Target: excreted virulence factor EspC (Type VII ESX diderm) from Actinomycetes, possibly a single domain of it.

Target sequence: MGSGQKRLDEIAGIEFRGKVPATVAAYAKATQRFAHDLARELDAAESAAEAAMGQLKGHPLLRGVDIRARAWWVSRHLREARELVQGVSAEAVKFNVQFRQEFLEAMNEQRSGKRSEYKGKVDL

Starting binder sequence: MSKAAKKLYKYLTKRVDEVFDEIEKLNDEMDEEGDEDEEKKKHKEFKANLKAYIKLLKMMNEVRR

Predicted complex (target, then binder):
């Protein structure tokens, strides 16, 4: 099983139960790491694919074809994929930041010992 | 892409990795117990690094285009 599968299994194994601040942080960290690594792989793949297609220069069936333009045009999909995956990485961080922003005061009150009786399945 | 653009892209990639590592460090430190002033400071620092991360990613996209 490759390293990508291990990262997906880590993300899938995080459940939003019990102490939500810890699970939100763990999910954001795992998802950001996965997206960061995938974006790096897509960047490398885009470059390698463009270079490989460039090696078709001189092929008899492609005489007169602008190989560089076609290689760029094809590989642009991996560039766009990288941009989307980088967005996933940023949104994973925003997920944790926004959670803390919305619930910071309640988290502080719980840690200071000011608590009401509460028996829900998830807690701060 | 020009030689200058390739060099800039590599630099921005390094900066993104550095900010990424700082965000991971801050995330780990947010679990520590501290007073409210320390937690607010850490949260502010976390948001500042998020802004830098997003800005660096946008710059990488512009250079690559």
């Amino acid at each position: 099983m490759g390293s990508g599968q291990k990262r997906l299994d880590e993300i899938a194994g995080i459940e939003f139960r019990g102490k939500v601040p810890a699970t939100v942080a763990a999910y954001a960290k795992a998802t950001q790491r996965f997206a960061h690594d995938l974006a790096r792989e897509l960047d490398a793949a885009e470059s390698a694919a463009e270079a490989a297609m460039g090696q078709l220069k001189g092929h008899p069936l492609l005489r007169g074809v602008d190989i560089r333009a076609r290689a760029w045009w094809v590989s642009r999909h991996l560039r766009e994929a990288r941009e989307l995956v980088q967005g996933v990485s940023a949104e994973a961080v925003k997920f944790n930041v926004q959670f803390r922003q919305e619930f910071l005061e309640a988290m502080n009150e719980q840690r200071s010992g000011k608590r009401s009786e509460y028996k829900g399945k998830v807690d701060l | 892409m020009s030689k200058a653009a390739k060099k800039l892209y590599k630099y921005l990639t390094k900066r993104v990795d550095e900010v990424f590592d700082e965000i991971e460090k801050l995330n780990d430190e947010m679990d520590e117990e501290g007073d409210e002033d320390e937690e607010k400071k850490k949260h502010k620092e976390f948001k500042a690094n998020l802004k830098a991360y997003i800005k660096l990613l946008k710059m990488m996209n512009e250079v690559r285009r």

All structures, and all verdicts on whether binding rises, falls or holds, are computed rather than measured.

## Design 1

Problem: Does the binder substitution His43→Thr improve binding?

Solution: No; predicted binding is about the same, so the starting binder remains the working design. On helix 2, His43 rests against target Arg100 and Gln101, whereas threonine finds no lasting partner. Binder Lys47 picks up Gln101, which may compensate.

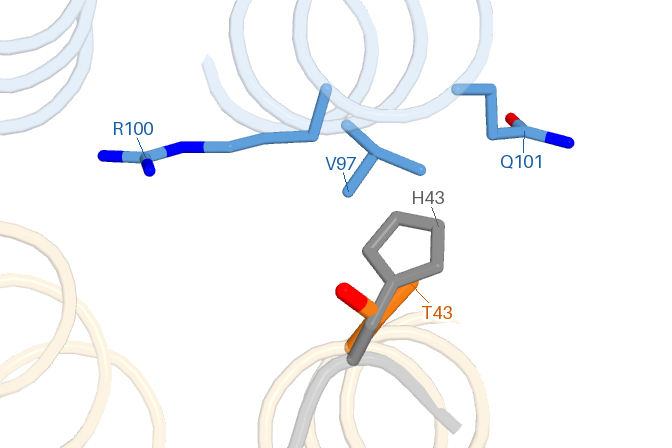
His43→Thr, with the old side chain gray, the new one orange, and target Val97, Arg100 and Gln101 blue. Only one of the repeated predictions is pictured each time, with dashes for its possible hydrogen bonds; the text counts only contacts that most of the models share.

## Design 2

Problem: How does Glu39→Ser rate as a modification?

Solution: Neutral, most likely, and it is not kept. Helix 2 loses a salt bridge to target Arg111, perhaps offset by new contacts such as a hydrogen bond from binder His43 to target Glu105.

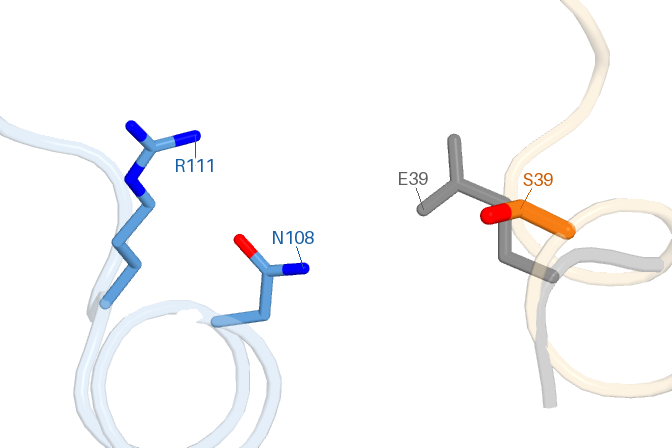
Glu39→Ser beside target Asn108 and Arg111.

## Design 3

Problem: If built, would Glu36→Thr beat the working design?

Solution: Probably not; it is predicted to fall short. Glu36, at the start of helix 2, lies against target Asn108. The variant cannot be placed reliably, so contacts cannot explain the loss.

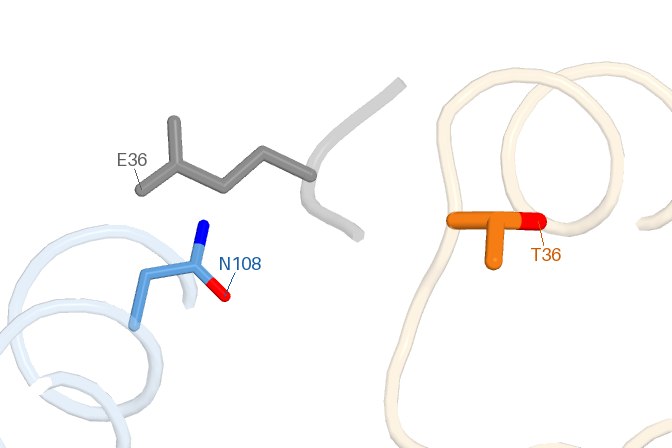
Glu36→Thr laid onto the earlier design's pose, near target Asn108.

## Design 4

Problem: Does Leu57→His make the binder stick better?

Solution: Yes, predicted binding improves, and this becomes the working design. Both residues meet target Gln86 from helix 2, but histidine plausibly suits that polar amide better. Binder Asn61 also gains a hydrogen bond to Gln86, while Phe46 and Ile54 settle against target Asn96 and Ala90.

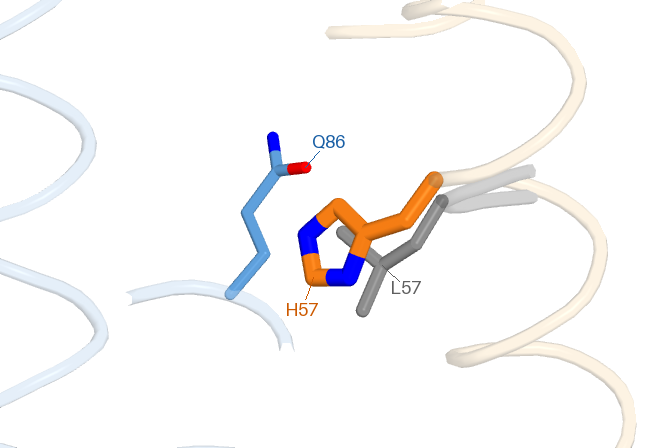
Leu57→His beside target Gln86.

## Design 5

Problem: What is the call on Asp28→Tyr: keep, cut or indifferent?

Solution: Cut; computed binding worsens. On helix 1, Asp28 forms a salt bridge with target Lys29, which neutral tyrosine cannot do. That may be the cause, though the variant's placement is uncertain.

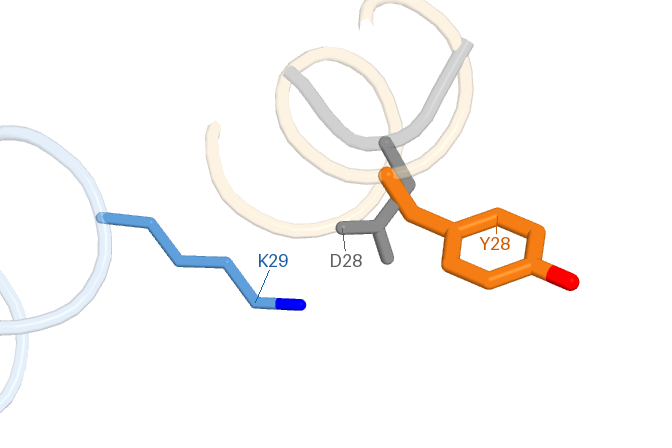
Asp28→Tyr beside target Lys29.

## Design 6

Problem: Is Val16→Glu with His43→Tyr an improvement?

Solution: Yes, a predicted improvement, and both carry forward. On helix 1, Val16 only grazes target His36, whereas glutamate hydrogen-bonds to it and pairs with the positive charge of target Arg40. Tyr43 stays against target Arg100, leaves Gln101 and hydrogen-bonds to the backbone of Val97. Either substitution, or both, could be responsible.

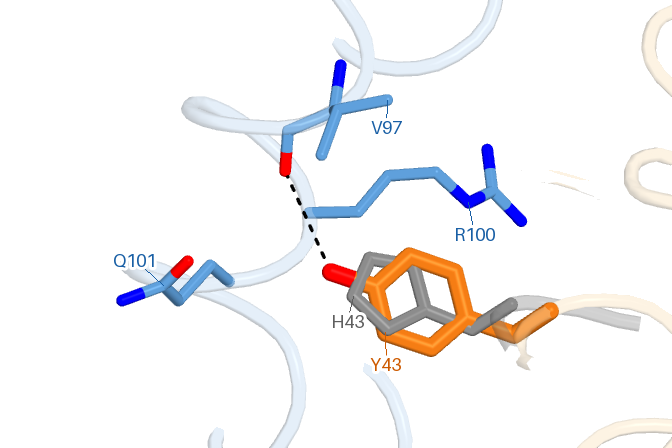
His43→Tyr among target Val97, Arg100 and Gln101.

## Design 7

Problem: How does Asp31→Asn rate for binding?

Solution: Beneficial, by prediction, and it joins the working design. Late in helix 1, Asp31 forms a salt bridge with target Arg100, while asparagine merely brushes target Pro21, Ala22, Ala25 and Arg100. The contacts do not explain the gain.

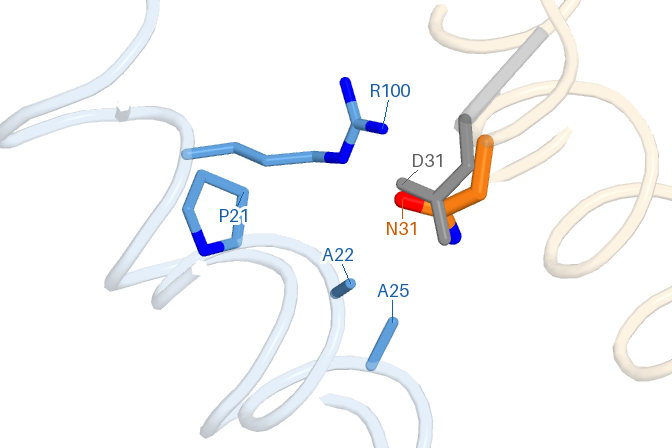
Asp31→Asn near target Pro21, Ala22, Ala25 and Arg100.

## Design 8

Problem: Would a binder with Glu16→Lys and Asp17→Met beat the working design?

Solution: Probably not; it is expected to fall far short. Both helix 1 acids hydrogen-bond to target His36 and form salt bridges with Arg40. The variant yields no trustworthy pose, but removing those charges and putting lysine near arginine probably turns attraction into repulsion.

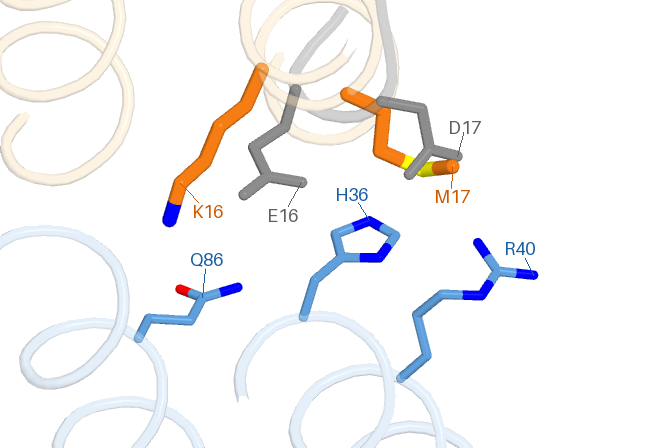
Glu16→Lys and Asp17→Met near target His36, Arg40 and Gln86.

## Design 9

Problem: Do Glu16→Gln and Asp17→Val help the binder stick?

Solution: No, modelled binding is far worse. Gln16 only skims target His36 and Gln86, Val17 hardly reaches His36, and binder Thr13 lets go of target Arg40. With no positive charge introduced, losing the acids appears damaging enough by itself.

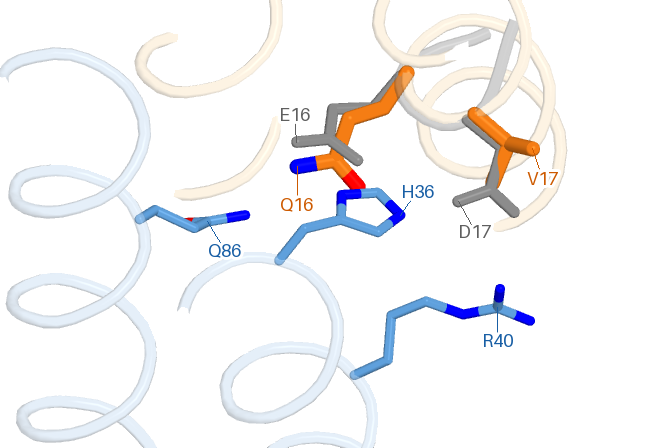
Glu16→Gln and Asp17→Val near target His36, Arg40 and Gln86.

## Design 10

Problem: Tyr43→Ser with Arg64→Phe: keep, cut or indifferent?

Solution: Cut; predicted binding drops sharply. Ser43 trades contacts with target Val97 and Arg100 for a hydrogen bond to Glu105. At the end of helix 2, Phe64 leans on target Trp72 and Arg79 but cannot replace arginine's salt bridge to Glu46. The two effects cannot be separated.

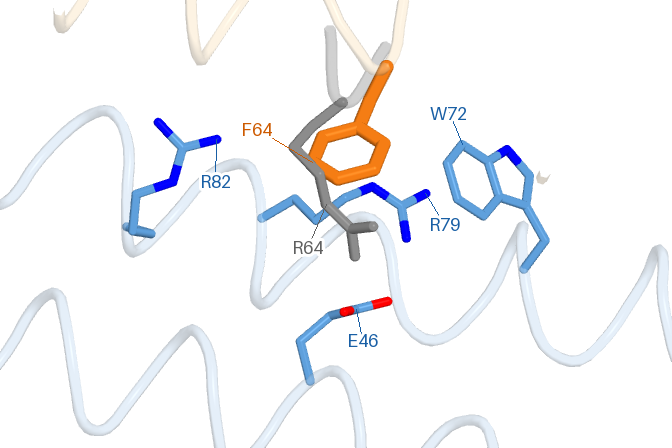
Arg64→Phe among target Glu46, Trp72, Arg79 and Arg82.

## Design 11

Problem: Does Asn27→Asp represent an improvement?

Solution: No, a predicted regression. This helix 1 position keeps its hydrogen bond to target Asn96 but loses the one to the backbone of Ala25, probably because aspartate lacks asparagine's donor group.

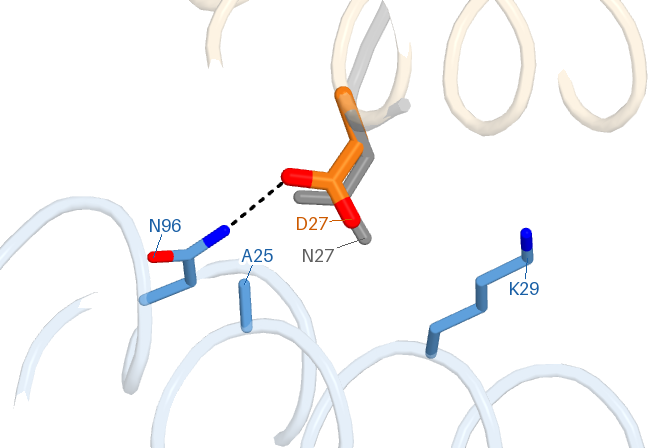
Asn27→Asp near target Ala25, Lys29 and Asn96.

## Design 12

Problem: How do Asn61→His and Arg64→Trp rate together?

Solution: Very harmful, according to the prediction. On helix 2, position 61 switches its hydrogen bond from target Arg82 to Glu83. Trp64 stays against target Arg79 but forfeits the salt bridge to Glu46. Design 10 shares that loss, suggesting the bridge matters, though neither design isolates it.

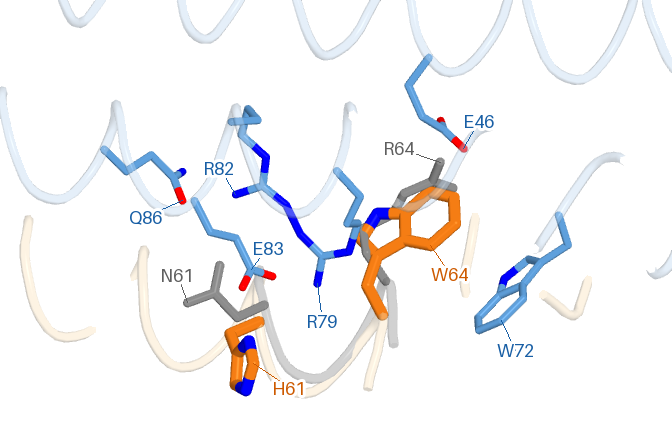
Asn61→His and Arg64→Trp near target Glu46, Arg79, Arg82 and Glu83.

## Design 13

Problem: If built, would Ile23→Leu with Glu36→Ile outdo the working design?

Solution: Most likely, yes; computed binding improves, and both are kept. On helix 1, Leu23 preserves the nonpolar contact with target Val93. Glu36 has no stable partner by now, whereas Ile36 lies against target Arg111, perhaps along its hydrocarbon stem. Binder Leu50 also regains target Val97. Neither substitution can claim the credit alone.

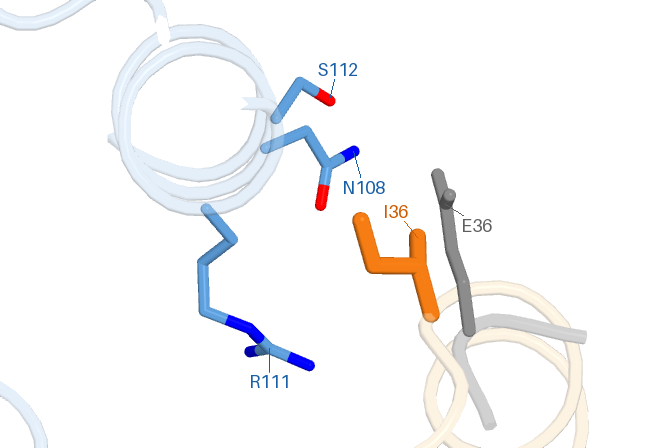
Glu36→Ile beside target Asn108, Arg111 and Ser112.

## Design 14

Problem: Do Asn31→Asp and Ile36→Met tighten the binder's hold?

Solution: No, they are predicted to weaken it. Asp31 restores the salt bridge to target Arg100, and position 36 shifts from target Arg111 to Asn108. The result fits the preference for asparagine in Design 7, although methionine may contribute.

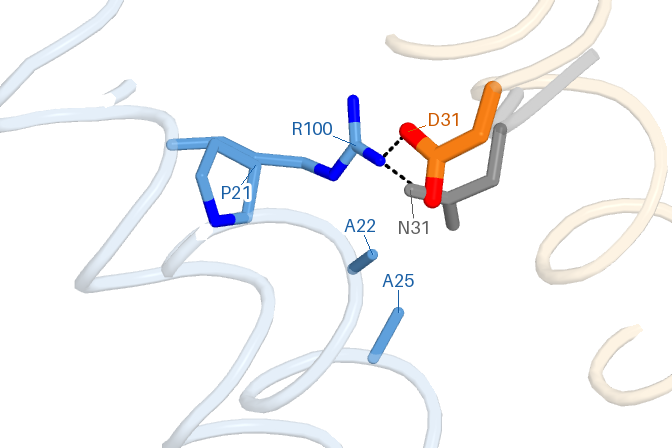
Asn31→Asp near target Pro21, Ala22, Ala25 and Arg100.

## Design 15

Problem: Keep, cut or indifferent for Asp17→Leu?

Solution: Cut; modelled binding worsens. Leucine scarcely meets target His36 and Arg40, giving up aspartate's hydrogen bond and salt bridge. Binder Glu16 alone apparently cannot satisfy this patch.

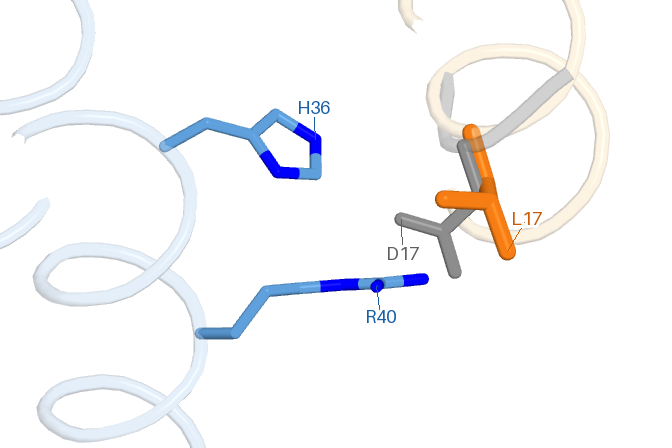
Asp17→Leu beside target His36 and Arg40.

## Design 16

Problem: Is His57→Leu an improvement?

Solution: No, a large predicted regression. Leucine still touches target Gln86, but binder Thr13 loses its backbone hydrogen bond to target Arg40, and binder Tyr53 leaves target Ala90. Together with Design 4, this suggests histidine helps seat the wider interface.

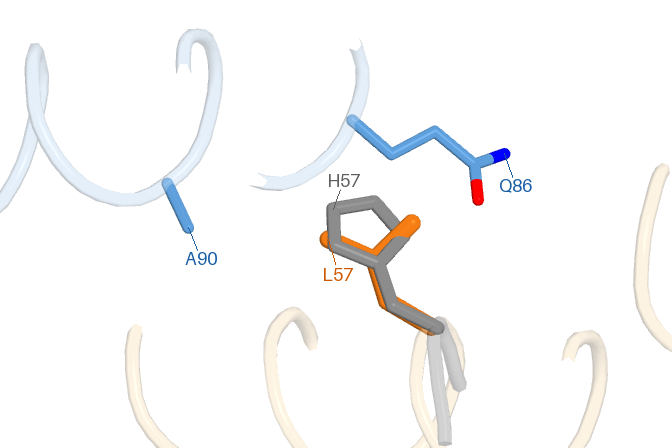
His57→Leu beside target Gln86 and Ala90.

## Design 17

Problem: How does Ile36→Leu rate?

Solution: Neutral in the prediction, so isoleucine stays. Leucine keeps the contact with target Arg111 and adds Asn108, suggesting that either branched nonpolar side chain serves.

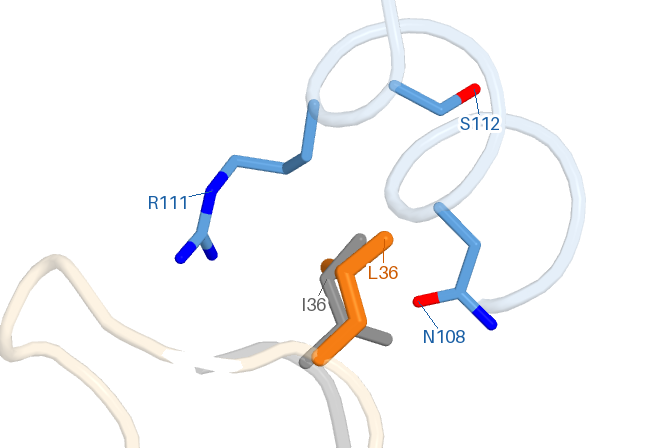
Ile36→Leu beside target Asn108, Arg111 and Ser112.

## What the predictions favor

The best design carries Val16→Glu, Ile23→Leu, Asp31→Asn, Glu36→Ile, His43→Tyr and Leu57→His. It is predicted to bind far better than the starting binder, with a confidently modelled interface.

Final sequence: MSKAAKKLYKYLTKREDEVFDELEKLNDEMNEEGDIDEEKKKYKEFKANLKAYIKLHKMMNEVRR

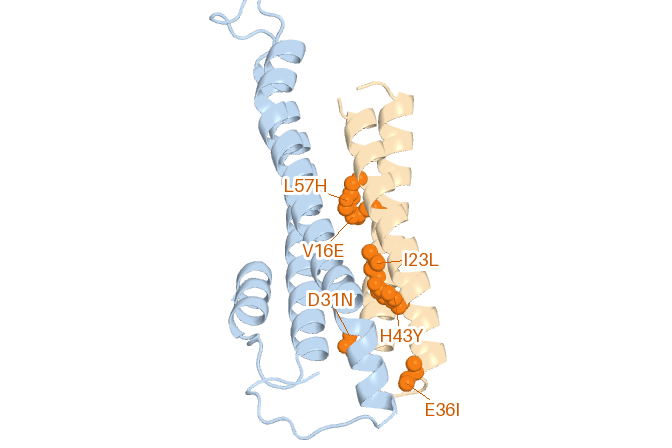
The final complex, with the target pale blue, the binder pale orange and the changed side chains as orange spheres.

On binder helix 1, the predictions favor acids at 16 and 17 facing target His36 and Arg40, and aspartate at 28 facing Lys29. Asparagine is preferred at 27, where it can donate a hydrogen bond, and at 31. On helix 2, they favor histidine at 57 against target Gln86 and, from paired substitutions only, isoleucine or leucine at 36, tyrosine at 43, and arginine at 64 opposite target Glu46. Binder Leu23, Phe46 and Leu50 cover the target's nonpolar patch at Val93 and Val97, though positions 46 and 50 are untested.

The predictions argue against removing the acids at 16, 17 or 28, placing aspartate at 27 or 31, putting threonine at 36 or returning leucine to 57. More tentatively, they disfavor an aromatic side chain at 64.